# Minibinder mutations against a RelE/ParE family toxin

The target is a bacterial RelE/ParE family toxin from a type II toxin-antitoxin system.

Target sequence: MFEVIYNKQAERALLKLPDNLAKRIRKKMRIIAQNPYGHHNNVTKLKDRPGYRLRVGDWRVIYKILDGQVCILVVKIAPRGSVYR

Starting binder sequence: MSERDRRIYFKVIRKYKHRWGSFKSKEALARFVERKLRKEGVGKRMARKLASMIVKLYKVMLAE

Backbone model:
Amino acid sequence: MFEVIYNKQAERALLKLPDNLAKRIRKKMRIIAQNPYGHHNNVTKLKDRPGYRLRVGDWRVIYKILDGQVCILVVKIAPRGSVYR
Amino acid sequence: MSERDRRIYFKVIRKYKHRWGSFKSKEALARFVERKLRKEGVGKRMARKLASMIVKLYKVMLAE
Repeated sequence: MFEVIYNKQAERALLKLPDNLAKRIRKKMRIIAQNPYGHHNNVTKLKDRPGYRLRVGDWRVIYKILDGQVCILVVKIAPRGSVYR
Repeated sequence: MSERDRRIYFKVIRKYKHRWGSFKSKEALARFVERKLRKEGVGKRMARKLASMIVKLYKVMLAE
């Protein structure tokens, strides 16, 4: 089973979100971690860089799968339109 | 890597990740993490290997 790790930006973003939305994001990431390469609604592979994007409402969660470490690293949580920055 | 060592690795990462920016360098962080892993029972070779992997994560983990 893959561990889910949030970087500094992602943790700070989660703290600023309404509690229910932050809980939804964390729950979705745990489900993805159970089968990271399987099909998940609202998940797309990034085109121009390694990683994946999960959509939760108006928010986007960018993460990478680190096979060697058996973990998912969440690298950005941002509103739609600002994730690419 | 054994599941026990992996659990210790991520326990150490989560415990100290908010302090990663306080280290002088990624190499200093790696040495710190190696010591903590050894304290938790990870063998010398594995602790060094796992700590070196932290260097690859340093920039991403601190990104804002």

All structures and binding effects described here are computed predictions, not measurements.

Trial 1. The variant with binder leucine 62 changed to glutamate shows far better predicted binding than the starting design. Leu62, in helix 3, only grazes target Lys8, and Glu62 has no lasting target contact, but the binder shifts its pose. Binder Tyr9 gains a hydrogen bond to the backbone of target Gln69, binder Phe10 trades target Ile5 for Val70, and binder Lys17 settles against target Ile5. Binder Arg6 leaves target Val70, and binder Val60 loses its backbone hydrogen bond to target Asn7. The benefit presumably comes through this rearrangement, and Glu62 is carried forward.

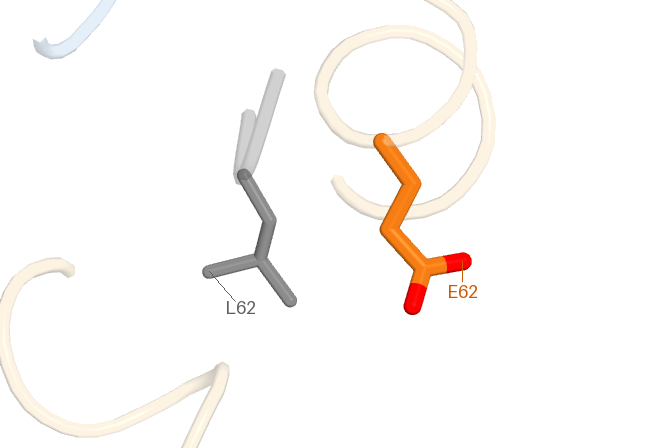
Leucine 62 to glutamate, with the old binder laid onto the new pose, the old side chain gray and the new one orange; target residues, blue in close-ups, are too distant to appear here. In every panel, a dashed line is a polar contact in that particular model; a bond that most other predictions lack is treated as absent in the text.

Trial 2. For glutamate 64 to tryptophan, computed binding is much weaker than that of the best design so far. Glu64, the binder's last residue, forms a salt bridge with target Lys64 and rests on target Val75. Trp64 lies against target Arg49, Ile62, Lys64 and Val75. Covering more surface does not help, perhaps because a bulky aromatic ring suits this partly charged patch poorly. The mutation is dropped.

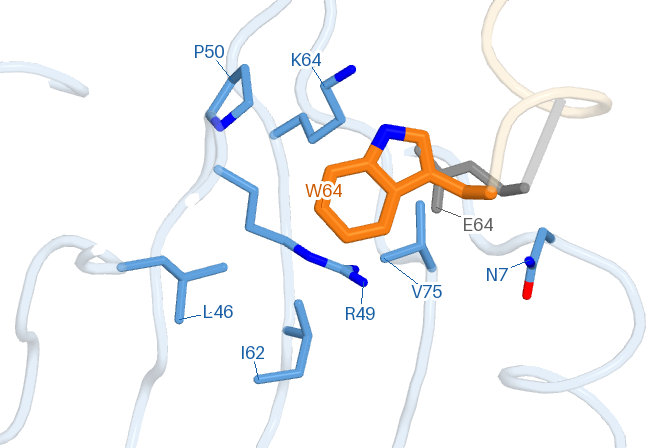
Glutamate 64 to tryptophan, with target residues including Arg49, Ile62, Lys64 and Val75.

Trial 3. Isoleucine 13 to leucine is paired with glutamate 64 to tryptophan, and the predicted advantage goes to the best design so far by a wide margin. In helix 1, binder Ile13 only brushes target Ile5 and Cys71, whereas Leu13 packs against Ile5. Binder Trp64 touches target Lys64 and Val75 without the salt bridge, while binder Val60 and Met61 lose contact with target Leu73 and Asn7, respectively. The tryptophan alone already costs a great deal, so the leucine's share is unclear. Neither is kept.

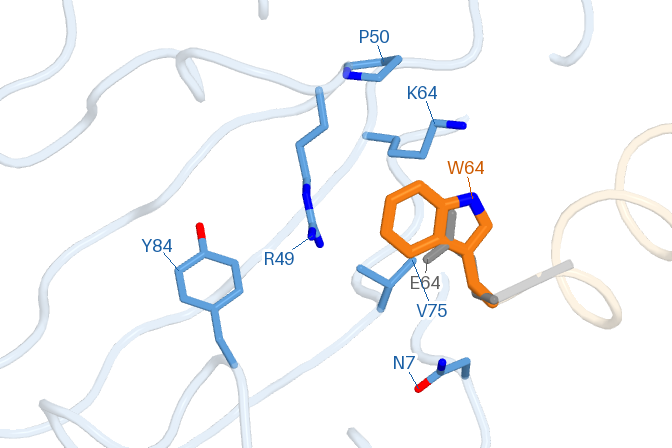
Glutamate 64 to tryptophan in the double variant, with target residues including Arg49, Lys64 and Val75.

Trial 4. With histidine 18 changed to phenylalanine, predicted affinity rises above that of the best design so far. His18, in the binder loop after helix 1, has no stable partner on the target. Phe18 lies against target Asn7, Lys8 and Glu11, where its nonpolar ring plausibly covers the carbon portions of these polar residues. Nearby, binder Arg14 takes over from Lys17 in touching target Ile5. Phe18 is carried forward with Glu62.

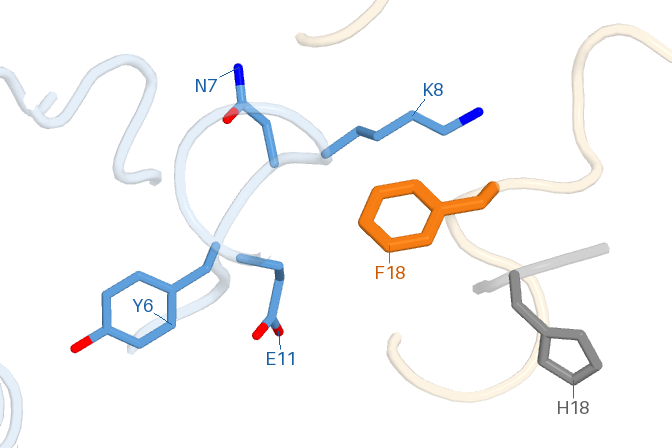
Histidine 18 to phenylalanine, with target Tyr6, Asn7, Lys8 and Glu11.

Trial 5. In silico, serine 22 to glutamate together with glutamate 62 to methionine should lower affinity sharply. Neither binder position, 22 in the loop or 62 in helix 3, holds a contact with the target before or after, so contacts do not explain the loss. Methionine does return position 62 to a hydrophobic side chain like the original leucine, but this trial cannot separate the two mutations. The pair is discarded.

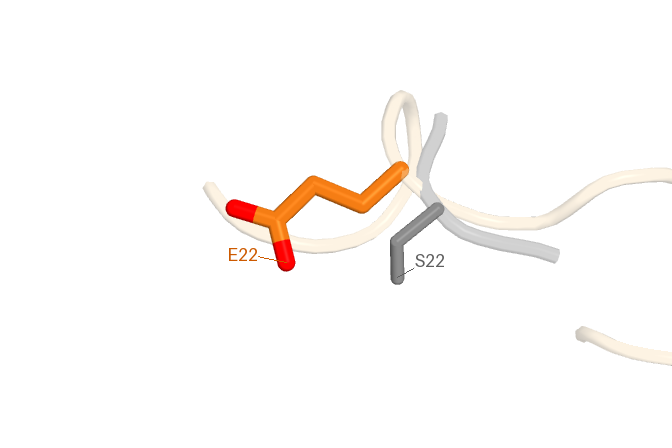
Serine 22 to glutamate, with no target residue near enough to be drawn.

Trial 6. Carrying glutamate 64 to glutamine, the binder is predicted to bind about as well as the best design so far. Gln64 gives up the salt bridge to target Lys64 but still rests on target Val75. A neutral polar side chain of similar size seems sufficient at the chain end, which suggests that tryptophan's cost involves more than the missing charge. Glu64 stays.

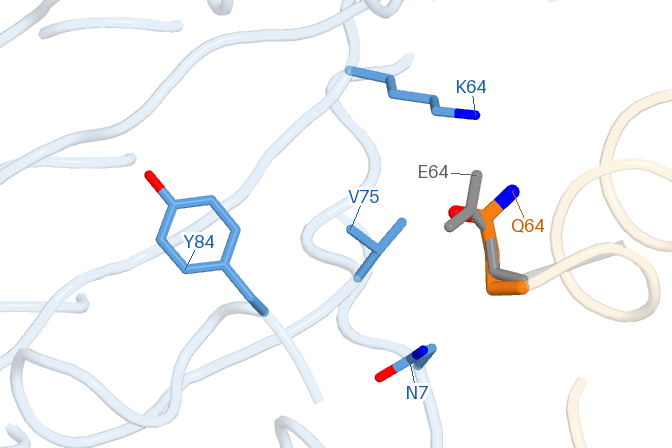
Glutamate 64 to glutamine, with target Asn7, Lys64, Val75 and Tyr84.

Trial 7. The valine 60 to tyrosine variant shows far poorer modelled binding. Binder Val60, in helix 3, sits on the hydrophobic target residues Leu66 and Leu73. Tyr60 keeps both, reaches target Lys64 and makes a backbone hydrogen bond to target Asn7. However, binder Glu64 loses its salt bridge to target Lys64 and its contact with target Val75. The larger ring appears to crowd the binder's tail out of place, and Val60 is retained.

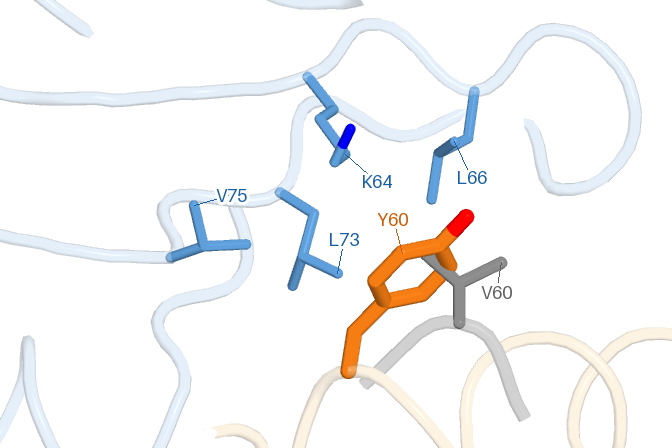
Valine 60 to tyrosine, with target Lys64, Leu66, Leu73 and Val75.

Trial 8. For tryptophan 20 to valine combined with serine 22 to glutamate, computed binding is tighter than that of the best design so far. Both positions lie in the binder loop and make no persistent target contact in either form, so the interface offers no explanation, and neither mutation can be credited alone. Since Glu22 is acceptable here, Met62 becomes the likelier source of the loss in trial 5. Val20 and Glu22 are both carried forward.

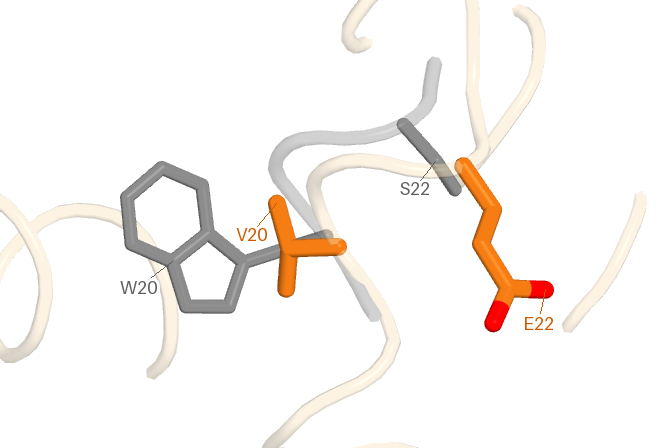
Tryptophan 20 to valine and serine 22 to glutamate, with no target residue close enough to appear.

Trial 9. When arginine 14 to alanine is set against the best design so far, the variant is at a large predicted disadvantage in binding. From helix 1, binder Arg14 forms a salt bridge with target Glu3, hydrogen-bonds to the backbone of target Val4 and leans on target Ile5. Ala14 keeps none of this. Arginine's length and positive, hydrogen-donating tip seem well matched to this target strand, and Arg14 stays.

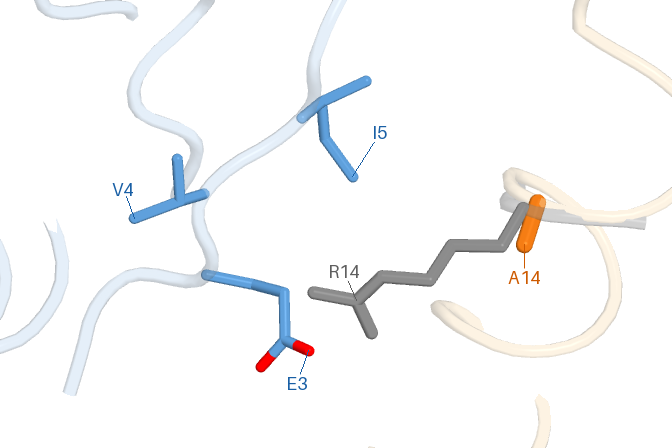
Arginine 14 to alanine, with target Glu3, Val4 and Ile5.

Trial 10. With phenylalanine 10 changed to tyrosine and isoleucine 13 to phenylalanine, predicted affinity falls steeply. Beforehand, binder Phe10 lies against target Glu3 and Val70, and binder Ile13 against target Ile5. The variant cannot be placed reliably on the target, so its contacts are unknown. Enlarging neighbours on one face of helix 1 may overfill the interface, though this trial does not show which matters. Both mutations are dropped.

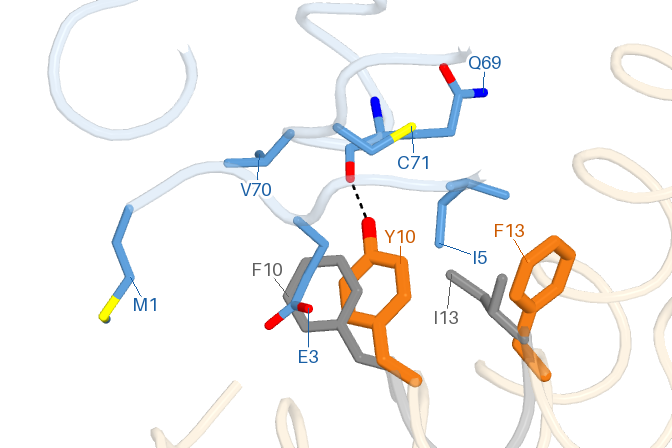
Phenylalanine 10 to tyrosine and isoleucine 13 to phenylalanine, with target residues including Glu3, Ile5, Val70 and Cys71.

Trial 11. In silico, phenylalanine 10 to tyrosine alone should leave affinity about where it is. Binder Tyr10 remains against target Glu3, touches target Cys71, and replaces packing against target Val70 with a hydrogen bond to its backbone. The added hydroxyl is tolerated, which points to Phe13, alone or in combination, as the trouble in trial 10. With no clear gain, Phe10 stays.

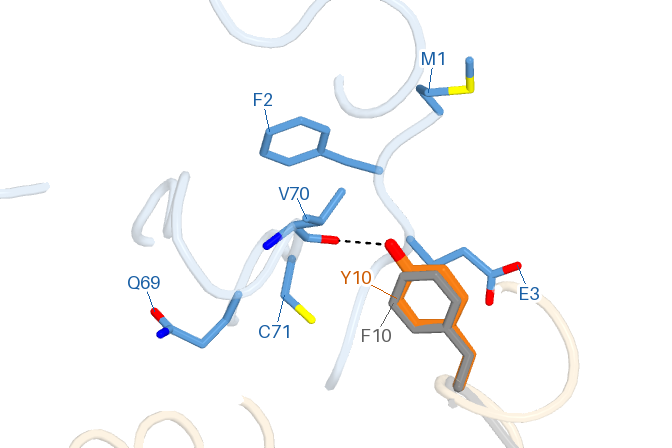
Phenylalanine 10 to tyrosine, with target residues including Glu3, Val70 and Cys71.

Trial 12. Carrying lysine 17 to tyrosine, the binder is expected to be much weaker than the best design so far. Lys17, in the binder loop, hydrogen-bonds to the backbone of target Tyr6 and forms a salt bridge with target Glu11. No dependable pose emerges for the variant. A stiff, uncharged ring cannot supply that salt bridge, and its loss may unmoor the loop. Lys17 is retained.

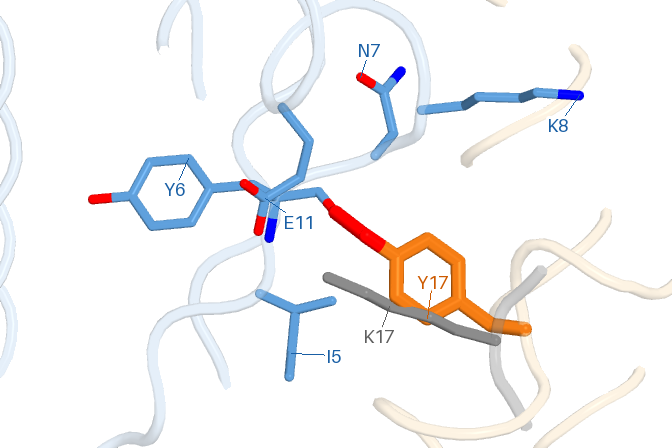
Lysine 17 to tyrosine, with target Ile5, Tyr6, Asn7, Lys8 and Glu11.

Trial 13. Glutamate 64 to glutamine, now in a binder with Val20 and Glu22, roughly ties with the best design so far in predicted binding. This time Gln64 replaces the salt bridge to target Lys64 with a hydrogen bond, and it keeps the contact with target Val75. As in trial 6, the side chain's negative charge appears dispensable. The design keeps Glu64.

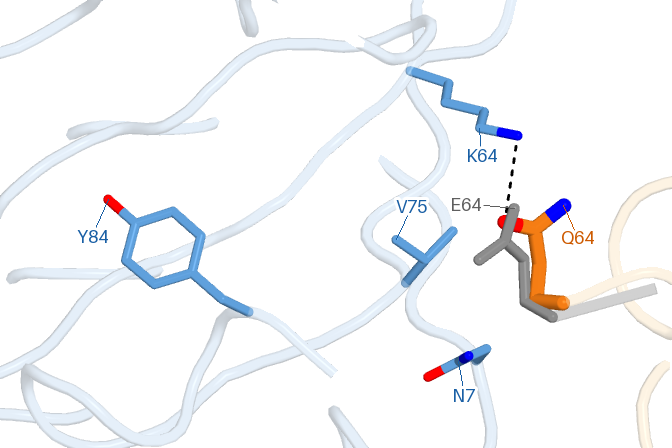
Glutamate 64 to glutamine, shown beside target Asn7, Lys64, Val75 and Tyr84.

Trial 14. The isoleucine 13 to leucine variant shows poorer predicted binding. Either side chain rests on target Ile5, and the variant even adds contacts: binder Leu57 reaches target Leu66 and Cys71, and binder Glu64 forms a salt bridge with target Arg49. These changes do not account for the decline. Isoleucine's branching close to the backbone may simply fit this spot better, consistent with the result involving Phe13. Ile13 stays.

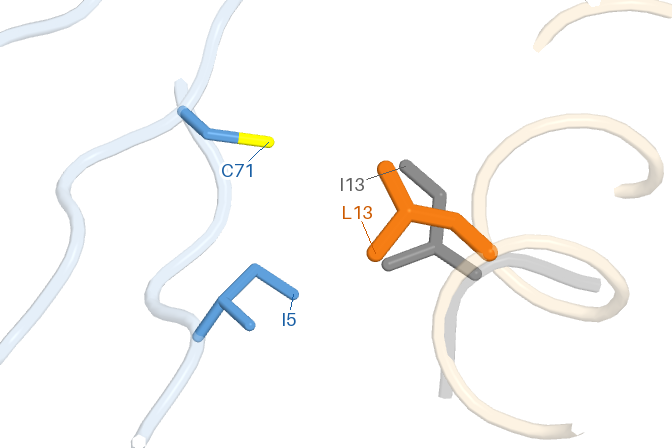
Isoleucine 13 to leucine, with target Ile5 and Cys71.

Trial 15. For lysine 56 to glutamate, computed binding is essentially unaltered. This position in binder helix 3 only skims target Gln69 with either side chain. Reversing the charge probably matters little because the contact is marginal and the partner is neutral. The mutation is not carried forward.

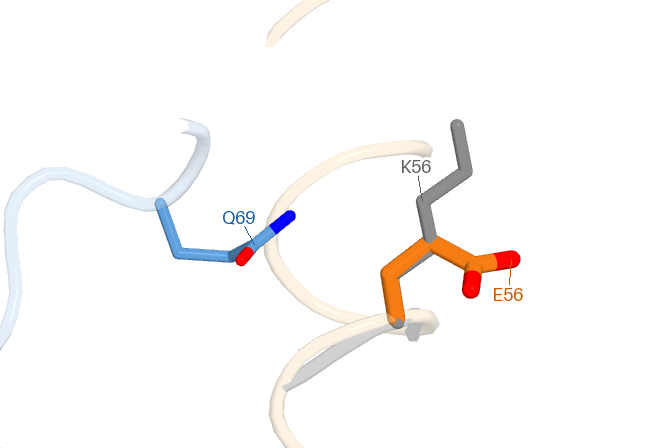
Lysine 56 to glutamate, with target Gln69.

Trial 16. Phenylalanine 18 to arginine leaves the best design so far with a large advantage in predicted binding. Binder Phe18 covers target Asn7, Lys8 and Glu11, whereas Arg18 finds no lasting partner, even with that glutamate nearby. Helix 3 changes too: binder Leu57 gains target Cys71, but binder Met53 leaves target Gln69 and binder Val60 leaves target Leu66. A flexible, charged side chain seems a poor substitute for the ring, and Phe18 stays.

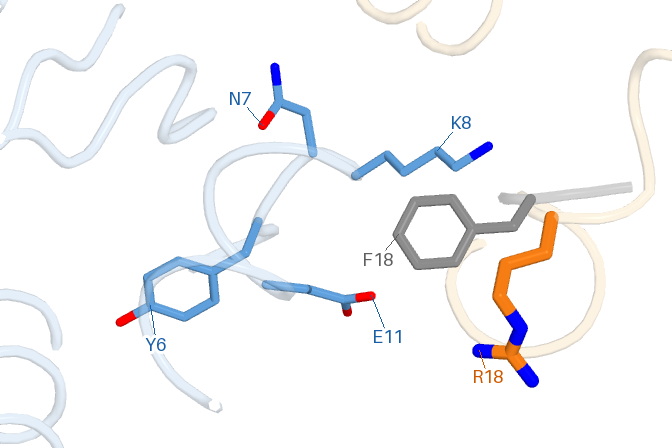
Phenylalanine 18 to arginine, with target Tyr6, Asn7, Lys8 and Glu11.

Trial 17. With phenylalanine 10 changed to arginine, modelled affinity falls below that of the best design so far. Binder Arg10 still lies against target Glu3 and adds a salt bridge to it, but gives up target Val70. Binder Arg14 meanwhile loses its own bridge to target Glu3 and its contact with target Ile5, so the arginines appear to compete for one carboxylate. New contacts from binder Lys56 to target Gln69 and from binder Glu64 to target Lys64 do not compensate. Phe10 is retained.

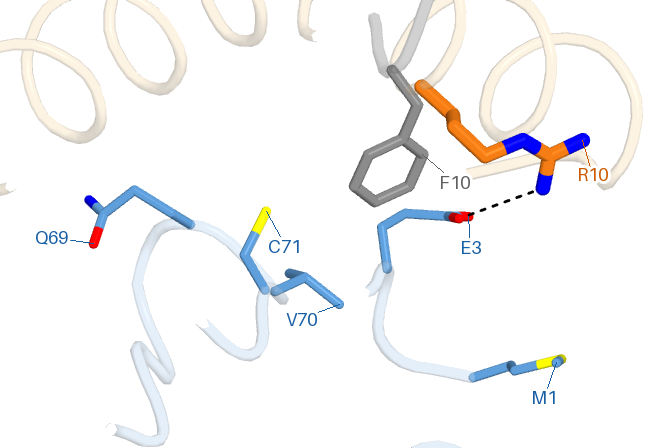
Phenylalanine 10 to arginine, with target Met1, Glu3, Gln69, Val70 and Cys71.

Trial 18. In silico, phenylalanine 18 to leucine should lower affinity greatly. Binder Leu18 does not maintain the ring's contacts with target Asn7, Lys8 and Glu11, and binder Arg14 loses its hydrogen bond to the backbone of target Val4. Taken with histidine and arginine, this suggests that the site calls for a broad, flat, nonpolar face, and that hydrophobicity alone is insufficient. The mutation is dropped.

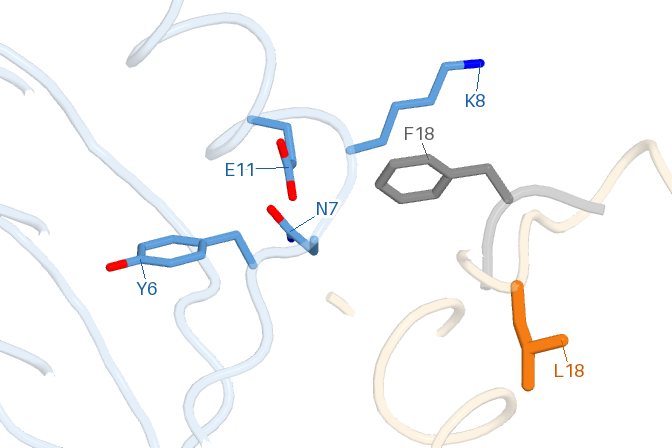
Phenylalanine 18 to leucine, with target Tyr6, Asn7, Lys8 and Glu11.

The best design overall comes from trial 8 and carries histidine 18 to phenylalanine, tryptophan 20 to valine, serine 22 to glutamate and leucine 62 to glutamate. It is predicted to bind far better than the starting design, and its interface is modelled with confidence.

Final binder sequence: MSERDRRIYFKVIRKYKFRVGEFKSKEALARFVERKLRKEGVGKRMARKLASMIVKLYKVMEAE

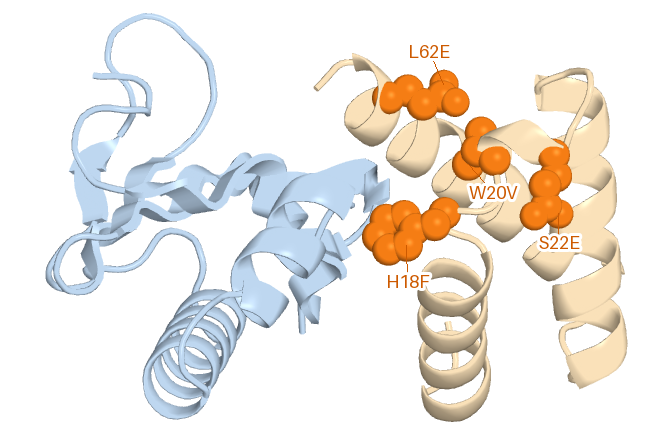
The whole final complex, with the target pale blue, the binder pale orange and the side chains that differ from the start as orange spheres.

Along the target's first strand and the residues just after it, the predictions favor long, positive side chains at binder positions 14 and 17. Arg14 and Lys17 pair with target Glu3 and Glu11, respectively, and also hydrogen-bond to the target backbone. Around them, the predictions favor phenylalanine at 18 over target Asn7, Lys8 and Glu11, isoleucine at 13 on target Ile5, and phenylalanine or tyrosine at 10 beside target Glu3 and Val70. Binder Arg6 and Tyr9, neither of them varied, add hydrogen bonds to the backbone of target Met1 and Gln69.

On binder helix 3, the predictions favor a compact valine at 60 against target Leu66 and Leu73. The hydrophobic binder residues Met53, Leu57 and Met61, also not varied, extend this surface over target Gln69, Leu73 and Asn7. Glutamate or glutamine serves at binder position 64, beside target Lys64 and Val75. Binder Glu62 and the Val20 and Glu22 pair are favored without lasting target contacts, while position 56 accepts either charge. The changes the predictions argue against are bulky aromatics at 17, 60, 64 and probably 13, leucine at 13, alanine at 14, a competing arginine at 10, and loss of the phenyl ring at 18.